The target was the Retrotransposon Copia-like N-terminal domain-containing protein from Arabidopsis thaliana.

Target sequence: MDAIMNPEKIYGVSNIKSHIPVILDIEKSNYDAWRELFLTHCLSFDVLGHIDGTLQPANTVDVNWQKRDGIVKLWLYGTLTPKQFQGSFVFGSTSREIWLRIENQFRNNKDARALRLDNELRTKEIGDMKIADYCREMKKLPDSLSNVDAPVQDRTLMMYVLNGLNAKFDNIINVIKHRQPLPRFDDATTMLQDEEDHLNGSS

Starting minibinder sequence: SNLPEKEKEKFEEKMKVFVSIEDDEEKQEKFDELIDELADFLYKHLDDDDEELLKEFDEIMEKFFELRNS

Predicted complex (target, then binder):
Amino acid sequence: MDAIMNPEKIYGVSNIKSHIPVILDIEKSNYDAWRELFLTHCLSFDVLGHIDGTLQPANTVDVNWQKRDGIVKLWLYGTLTPKQFQGSFVFGSTSREIWLRIENQFRNNKDARALRLDNELRTKEIGDMKIADYCREMKKLPDSLSNVDAPVQDRTLMMYVLNGLNAKFDNIINVIKHRQPLPRFDDATTMLQDEEDHLNGSS
Amino acid sequence: SNLPEKEKEKFEEKMKVFVSIEDDEEKQEKFDELIDELADFLYKHLDDDDEELLKEFDEIMEKFFELRNS
Repeated sequence: MDAIMNPEKIYGVSNIKSHIPVILDIEKSNYDAWRELFLTHCLSFDVLGHIDGTLQPANTVDVNWQKRDGIVKLWLYGTLTPKQFQGSFVFGSTSREIWLRIENQFRNNKDARALRLDNELRTKEIGDMKIADYCREMKKLPDSLSNVDAPVQDRTLMMYVLNGLNAKFDNIINVIKHRQPLPRFDDATTMLQDEEDHLNGSS
Repeated sequence: SNLPEKEKEKFEEKMKVFVSIEDDEEKQEKFDELIDELADFLYKHLDDDDEELLKEFDEIMEKFFELRNS
């Protein structure tokens, strides 16, 4: 009787997409937006404690807690693609356990990409490229690293560029490294191009 | 305390249809429909003090998980 006359807010959410208009998809890079919307939704329905772990069942058979947690799980599943559901589902899990699996999946993916891009940045060498082409390719890596929350400072990019140059540039590398103030990446690129022109013209 | 057999058969038939869908957009729409129907069913039974219902719900979700798309 009282449940019909005074239902809890969470029991009225039958179309979760009207409340969270984002479908989580690793290919769309929308985890941060999804996370914010989902946490806000849970807060507004007084069930955020299921996700952040601050609301625990009274005992192993706390049916009311389990029903509420089951609804939060359904909200999670309803904001996923079928493929993301397959990667996130665990039998007998709590909504918090599913939440943490999703978080770890997206964090690990972002971290793995950052490590690969950082290693490429550290190890890329000019080879037979012209300075202009080498610097253009090097500049693409910080842009990609920013997309995985691993931004590269201009000075750091400049130092990696210098480290990948071959020995014929040693004189200009020493000039750049000792300049007061230290040049920014774009200025260093210009200095390297001028030296390349000099080396080609004096041979 | 158990899910009515008729309801379980209904979900199982819908899961089989879901598995056969190859178009990504259609598959998403059917997935959303199944999740909404499971939510509505759970809401209908919220006042039952039957922990076995929650276990049966998880078993239905496990079947859904095991019926992967081809």

All structures and outcomes below are computed predictions, not laboratory measurements.

The first variant carried the swap D47A, at a binder loop residue that only grazed target K67. The swap rendered the binder less sticky toward the target in the prediction, so the starting design remained the baseline. The variant could not be placed reliably. Lost attraction to the lysine or a changed loop shape may have been responsible.

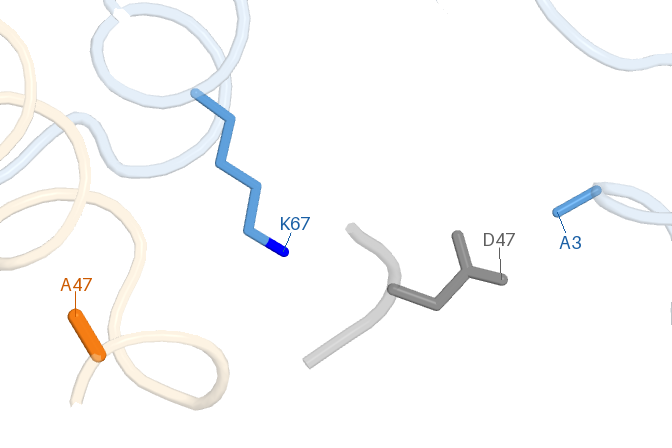
D47A overlaid on the baseline pose near target A3 and K67, with the old side chain gray, the new one orange and target residues blue. Here and below, any dashes link polar atoms that lie close in one sampled model; only those that persist from model to model count as bonds in the text.

L38V/D49L changed binder L38 in helix 2 and D49 in the loop, which lightly touched target L74 and K67, respectively. The baseline was predicted to be the better binder by far and was kept. No dependable pose emerged, and such faint original contacts did not explain the size of the loss.

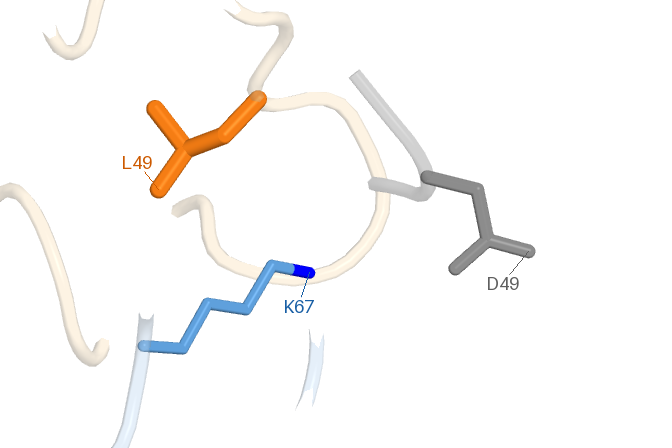
D49L overlaid on the baseline pose beside target K67.

L42F/E62K replaced binder L42 in helix 2, which brushed target K67, G70, I71 and L74, and E62 in helix 3, which lay against target F89 and F91. The change helped predicted binding and became the baseline. F42 packed against target I71, while K62 retained the F91 contact. The larger ring may have filled space that leucine left open, although neither swap was tested alone.

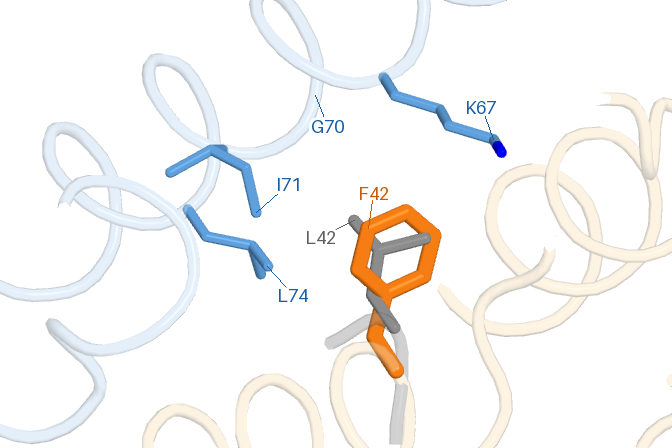
L42F among target K67, G70, I71 and L74.

F65L/R68Y altered helix 3, where binder F65 contacted target Q86 and F89. Binder R68 lay against target P82, F85 and Q86, hydrogen bonding to Q86 and the P82 backbone. The pair greatly strengthened modelled binding and was carried forward. L65 kept both partners, and Y68 rested on P82 and Q86 without the hydrogen bonds. Elsewhere, binder F31 reached target T81 and binder D58 bonded to the target G92 backbone, while contacts with target I23 and L74 lapsed. A ring against proline may have suited this patch, but the gain could not be assigned to one swap.

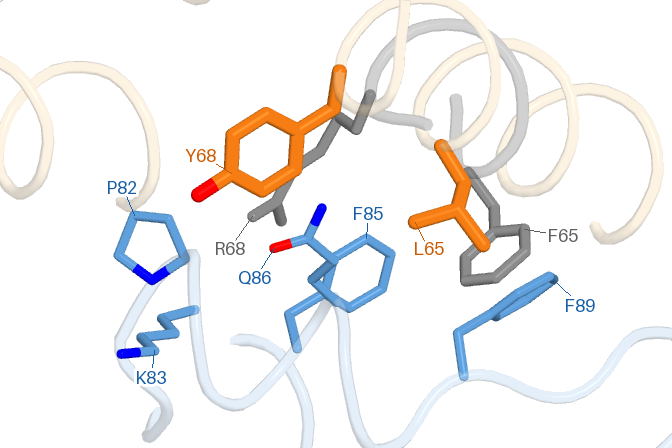
F65L/R68Y with target P82, K83, F85, Q86 and F89.

In Y43M/L46E, the original binder Y43 in helix 2 touched target Y11, V13, S14 and I71 and hydrogen bonded to the I10 and V13 backbone. Binder loop residue L46 contacted target Y11 and K67, with a backbone hydrogen bond to the latter. The swaps were expected to leave the complex about as stable, and the baseline stood. M43 kept the packing and added target W75, whereas E46 scarcely reached K67. New contacts, including a backbone hydrogen bond from binder H45 to K67, may have offset the losses.

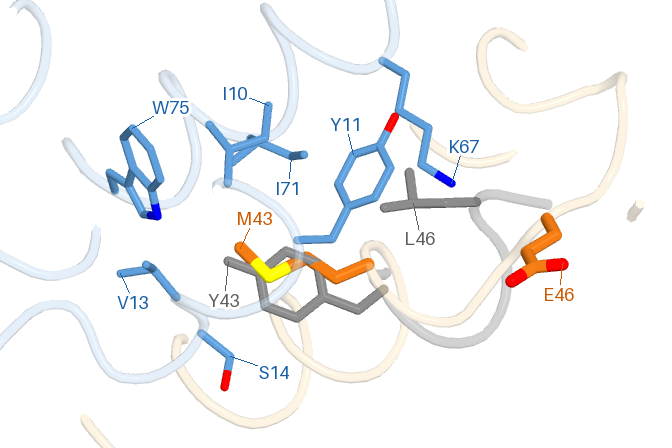
Y43M/L46E with target I10, Y11, V13, S14, K67, I71 and W75.

F18W/F42M exchanged binder F18 in helix 1, which rested on target P82, and F42, which covered target G70, I71 and L74. The computed effect on binding was strongly unfavorable, and the pair was dropped. Both new residues kept those partners, but binder F31 lost target T81 and binder Y43 traded target S14 for a hydrogen bond to W75. The bulkier tryptophan or more flexible methionine may have fitted less well; the contacts alone did not explain so large a loss.

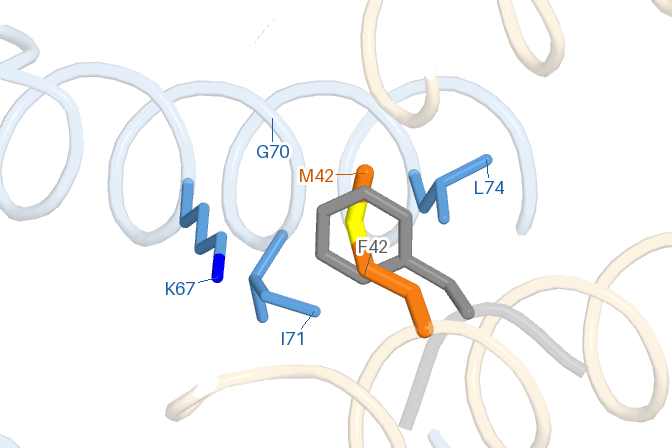
F42M among target K67, G70, I71 and L74.

Q28N/L53P involved binder Q28 in helix 2, hydrogen bonded to the target L80 backbone, and L53 in helix 3, at the fringe of target K67. The swaps made the modelled binder far less sticky and were not kept. N28 lost the bond and lay against target P82, while P53 met target V63, Q66 and K67. Asparagine may have been too short for the bond, and proline may have distorted its helix.

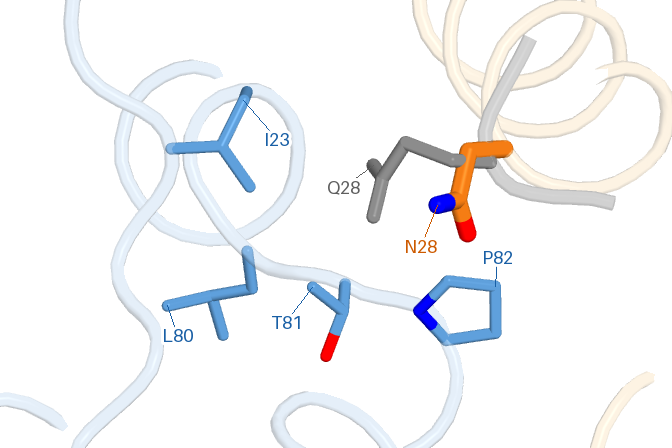
Q28N near target I23, L80, T81 and P82.

Y43F/L46Y returned to the binder residues that shared target Y11 and hydrogen bonded to the I10 and V13 backbone and to K67, respectively. The variant was predicted roughly to match the baseline, which was retained. F43 packed along target I10 through S14 and against I71. Y46 preserved the leucine's contacts and added a hydrogen bond to target E8. The Y43 hydroxyl thus appeared dispensable, at least in this pairing.

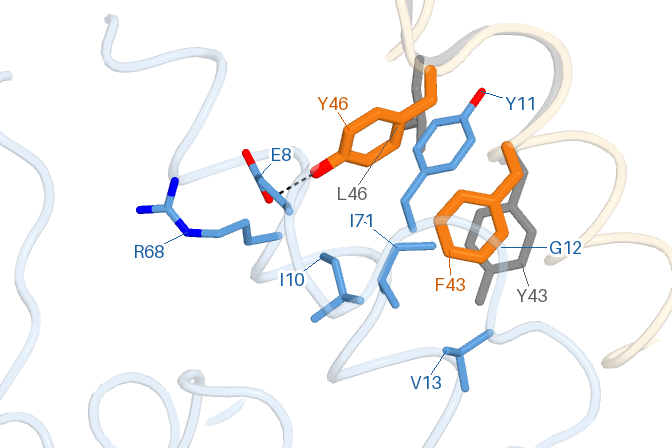
Y43F/L46Y with target E8, I10, Y11, G12, V13, R68 and I71.

Q28K/Y43L replaced two binder side chains that hydrogen bonded to the target backbone, Q28 at L80 and Y43 at I10 and V13. The change severely hurt predicted binding and was discarded. K28 only skimmed target D25, T81 and P82, and L43 retained packing against target Y11, S14 and I71. Since other variants had tolerated losing the Y43 hydroxyl, the missing Q28 bond was a plausible cause, though leucine may also have fitted poorly.

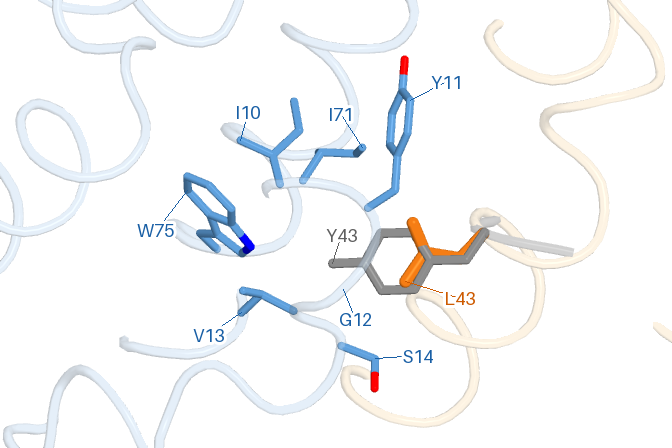
Y43L beside target I10 through S14, I71 and W75.

F31I/L46Y changed binder F31 in helix 2, seated against target T81, P82 and F85, along with L46, which contacted target Y11 and K67. The pair sharply weakened computed binding, leaving the baseline in place. No reliable pose was obtained. Because L46Y had been tolerated alongside Y43F, loss of the F31 ring was the likelier cause.

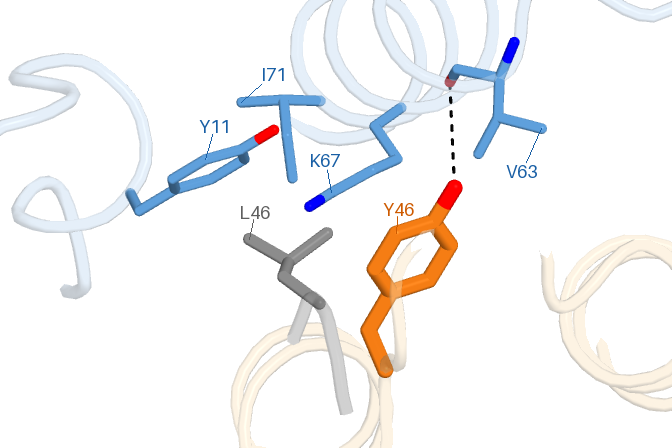
L46Y near target Y11, V63, K67 and I71.

The single swap L54E altered a binder helix 3 residue that leaned on target Q66. It was expected to strengthen the complex and entered the baseline. E54 kept the Q66 contact and formed a salt bridge with target K73. Binder F42 and L53 also gained contact with target K67, and binder L46 with target I71. Placing a negative charge within reach of the lysine probably accounted for the benefit.

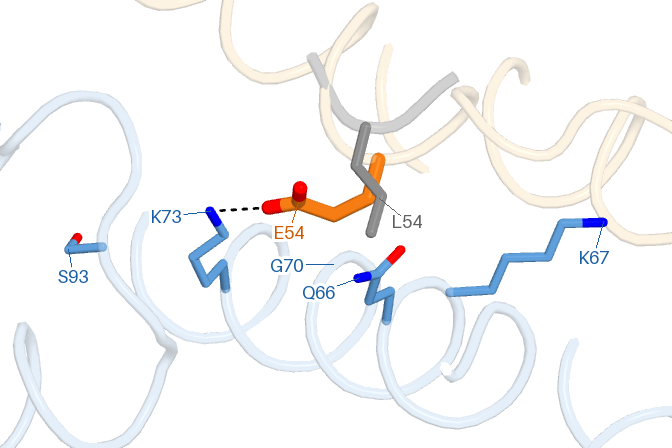
L54E with target Q66, K67, G70, K73 and S93.

L46M replaced the binder loop leucine, which now touched target I10, K67 and I71. The predicted effect on binding was about neutral, and leucine was retained. M46 contacted target Y11, K67 and I71 and kept the backbone hydrogen bond to K67, suggesting that a similarly sized hydrophobic side chain could serve equally well.

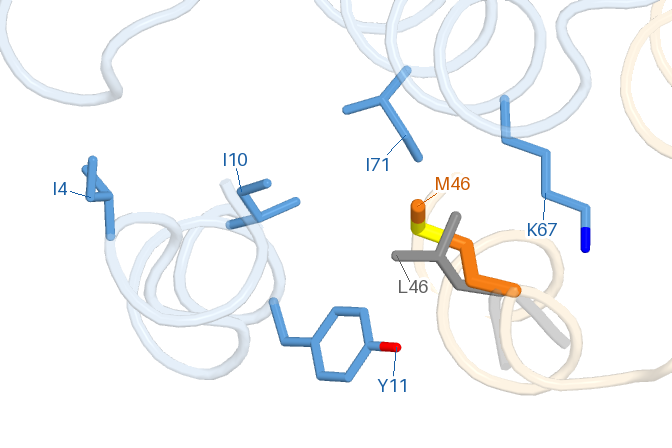
L46M among target I4, I10, Y11, K67 and I71.

F18D/Y68D exchanged two binder rings that lay against target P82, with Y68 also touching Q86. In the prediction, the swaps left the binder far less sticky, and they were rejected. Neither aspartate held a stable target contact, and binder E54 came close to the like charge of target D69. Short, charged side chains were probably poor substitutes for rings covering a nonpolar proline.

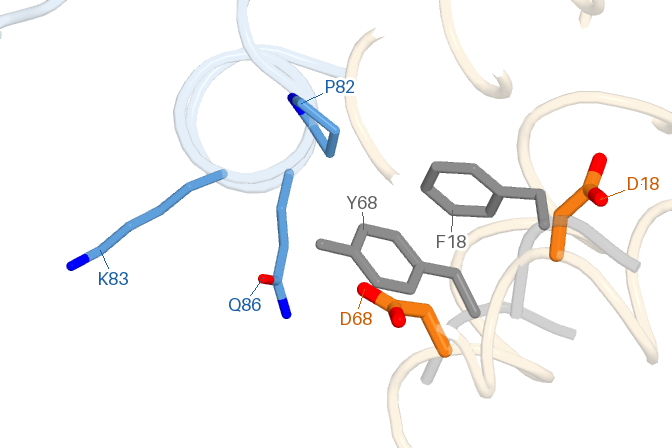
F18D/Y68D near target P82, K83 and Q86.

F31I/I35L altered neighbors on binder helix 2, with F31 against target T81, P82 and F85 and I35 against target Y77 and G78. The baseline was computed to be much the better binder and stayed. The variant's placement was uncertain. The result again suggested a need for the F31 ring, although I35L may have contributed.

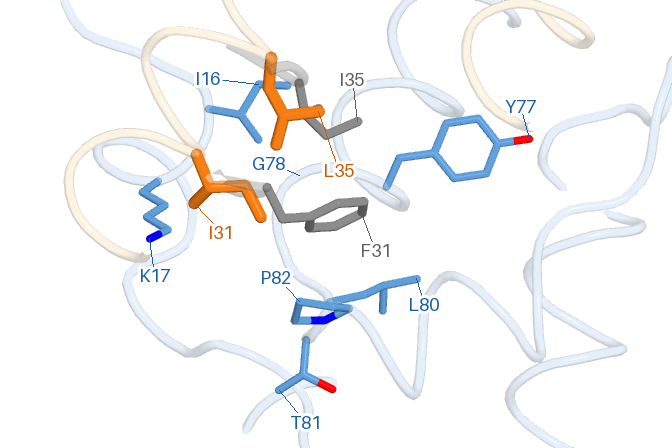
F31I/I35L with target I16, K17, Y77, G78, L80, T81 and P82.

F31L/K62R changed the same binder phenylalanine together with K62, which lay across target F89 and F91. The change greatly hurt predicted binding and was not adopted. No trustworthy pose was found. As K62R conserved charge and every variant lacking F31 had fared similarly, the missing ring was the more probable cause, though it was never removed alone.

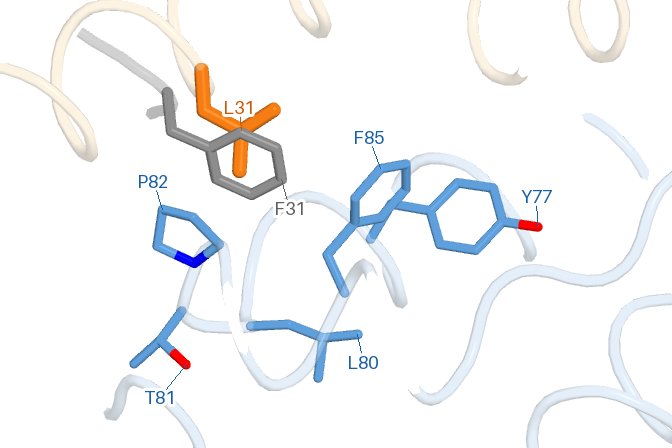
F31L beside target Y77, L80, T81, P82 and F85.

The best design overall carried L42F/L54E/E62K/F65L/R68Y. It was predicted to bind far better than the starting design, with a confidently modelled interface.

Final sequence: SNLPEKEKEKFEEKMKVFVSIEDDEEKQEKFDELIDELADFFYKHLDDDDEELEKEFDEIMKKFLELYNS

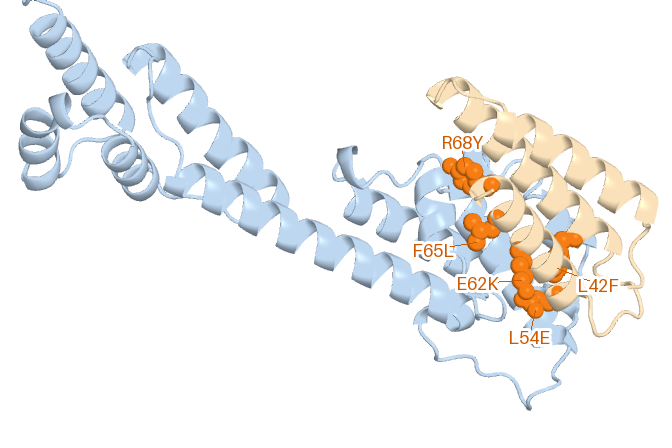
The final complex, with the target pale blue, the binder pale orange and side chains that differ from the start as orange spheres.

Overall, the predictions favored aromatic binder residues around target P82, most consistently F31, with F18 and Y68 alongside and L65 on nearby target Q86 and F89. They also favored binder F42 over target I71, Q28 reaching the target L80 backbone, and acidic residues facing target lysines: E54 and D58 at K73, and D32 at K17. Among these, only the benefit of E54 was isolated. Binder positions 43 and 46 were more permissive, accepting methionine or phenylalanine at 43 in paired swaps and several side chains at 46. The predictions argued against aliphatic replacements for F31, aspartates beside target P82, and variants that removed Q28 or the loop aspartates D47 and D49, or put proline in helix 3.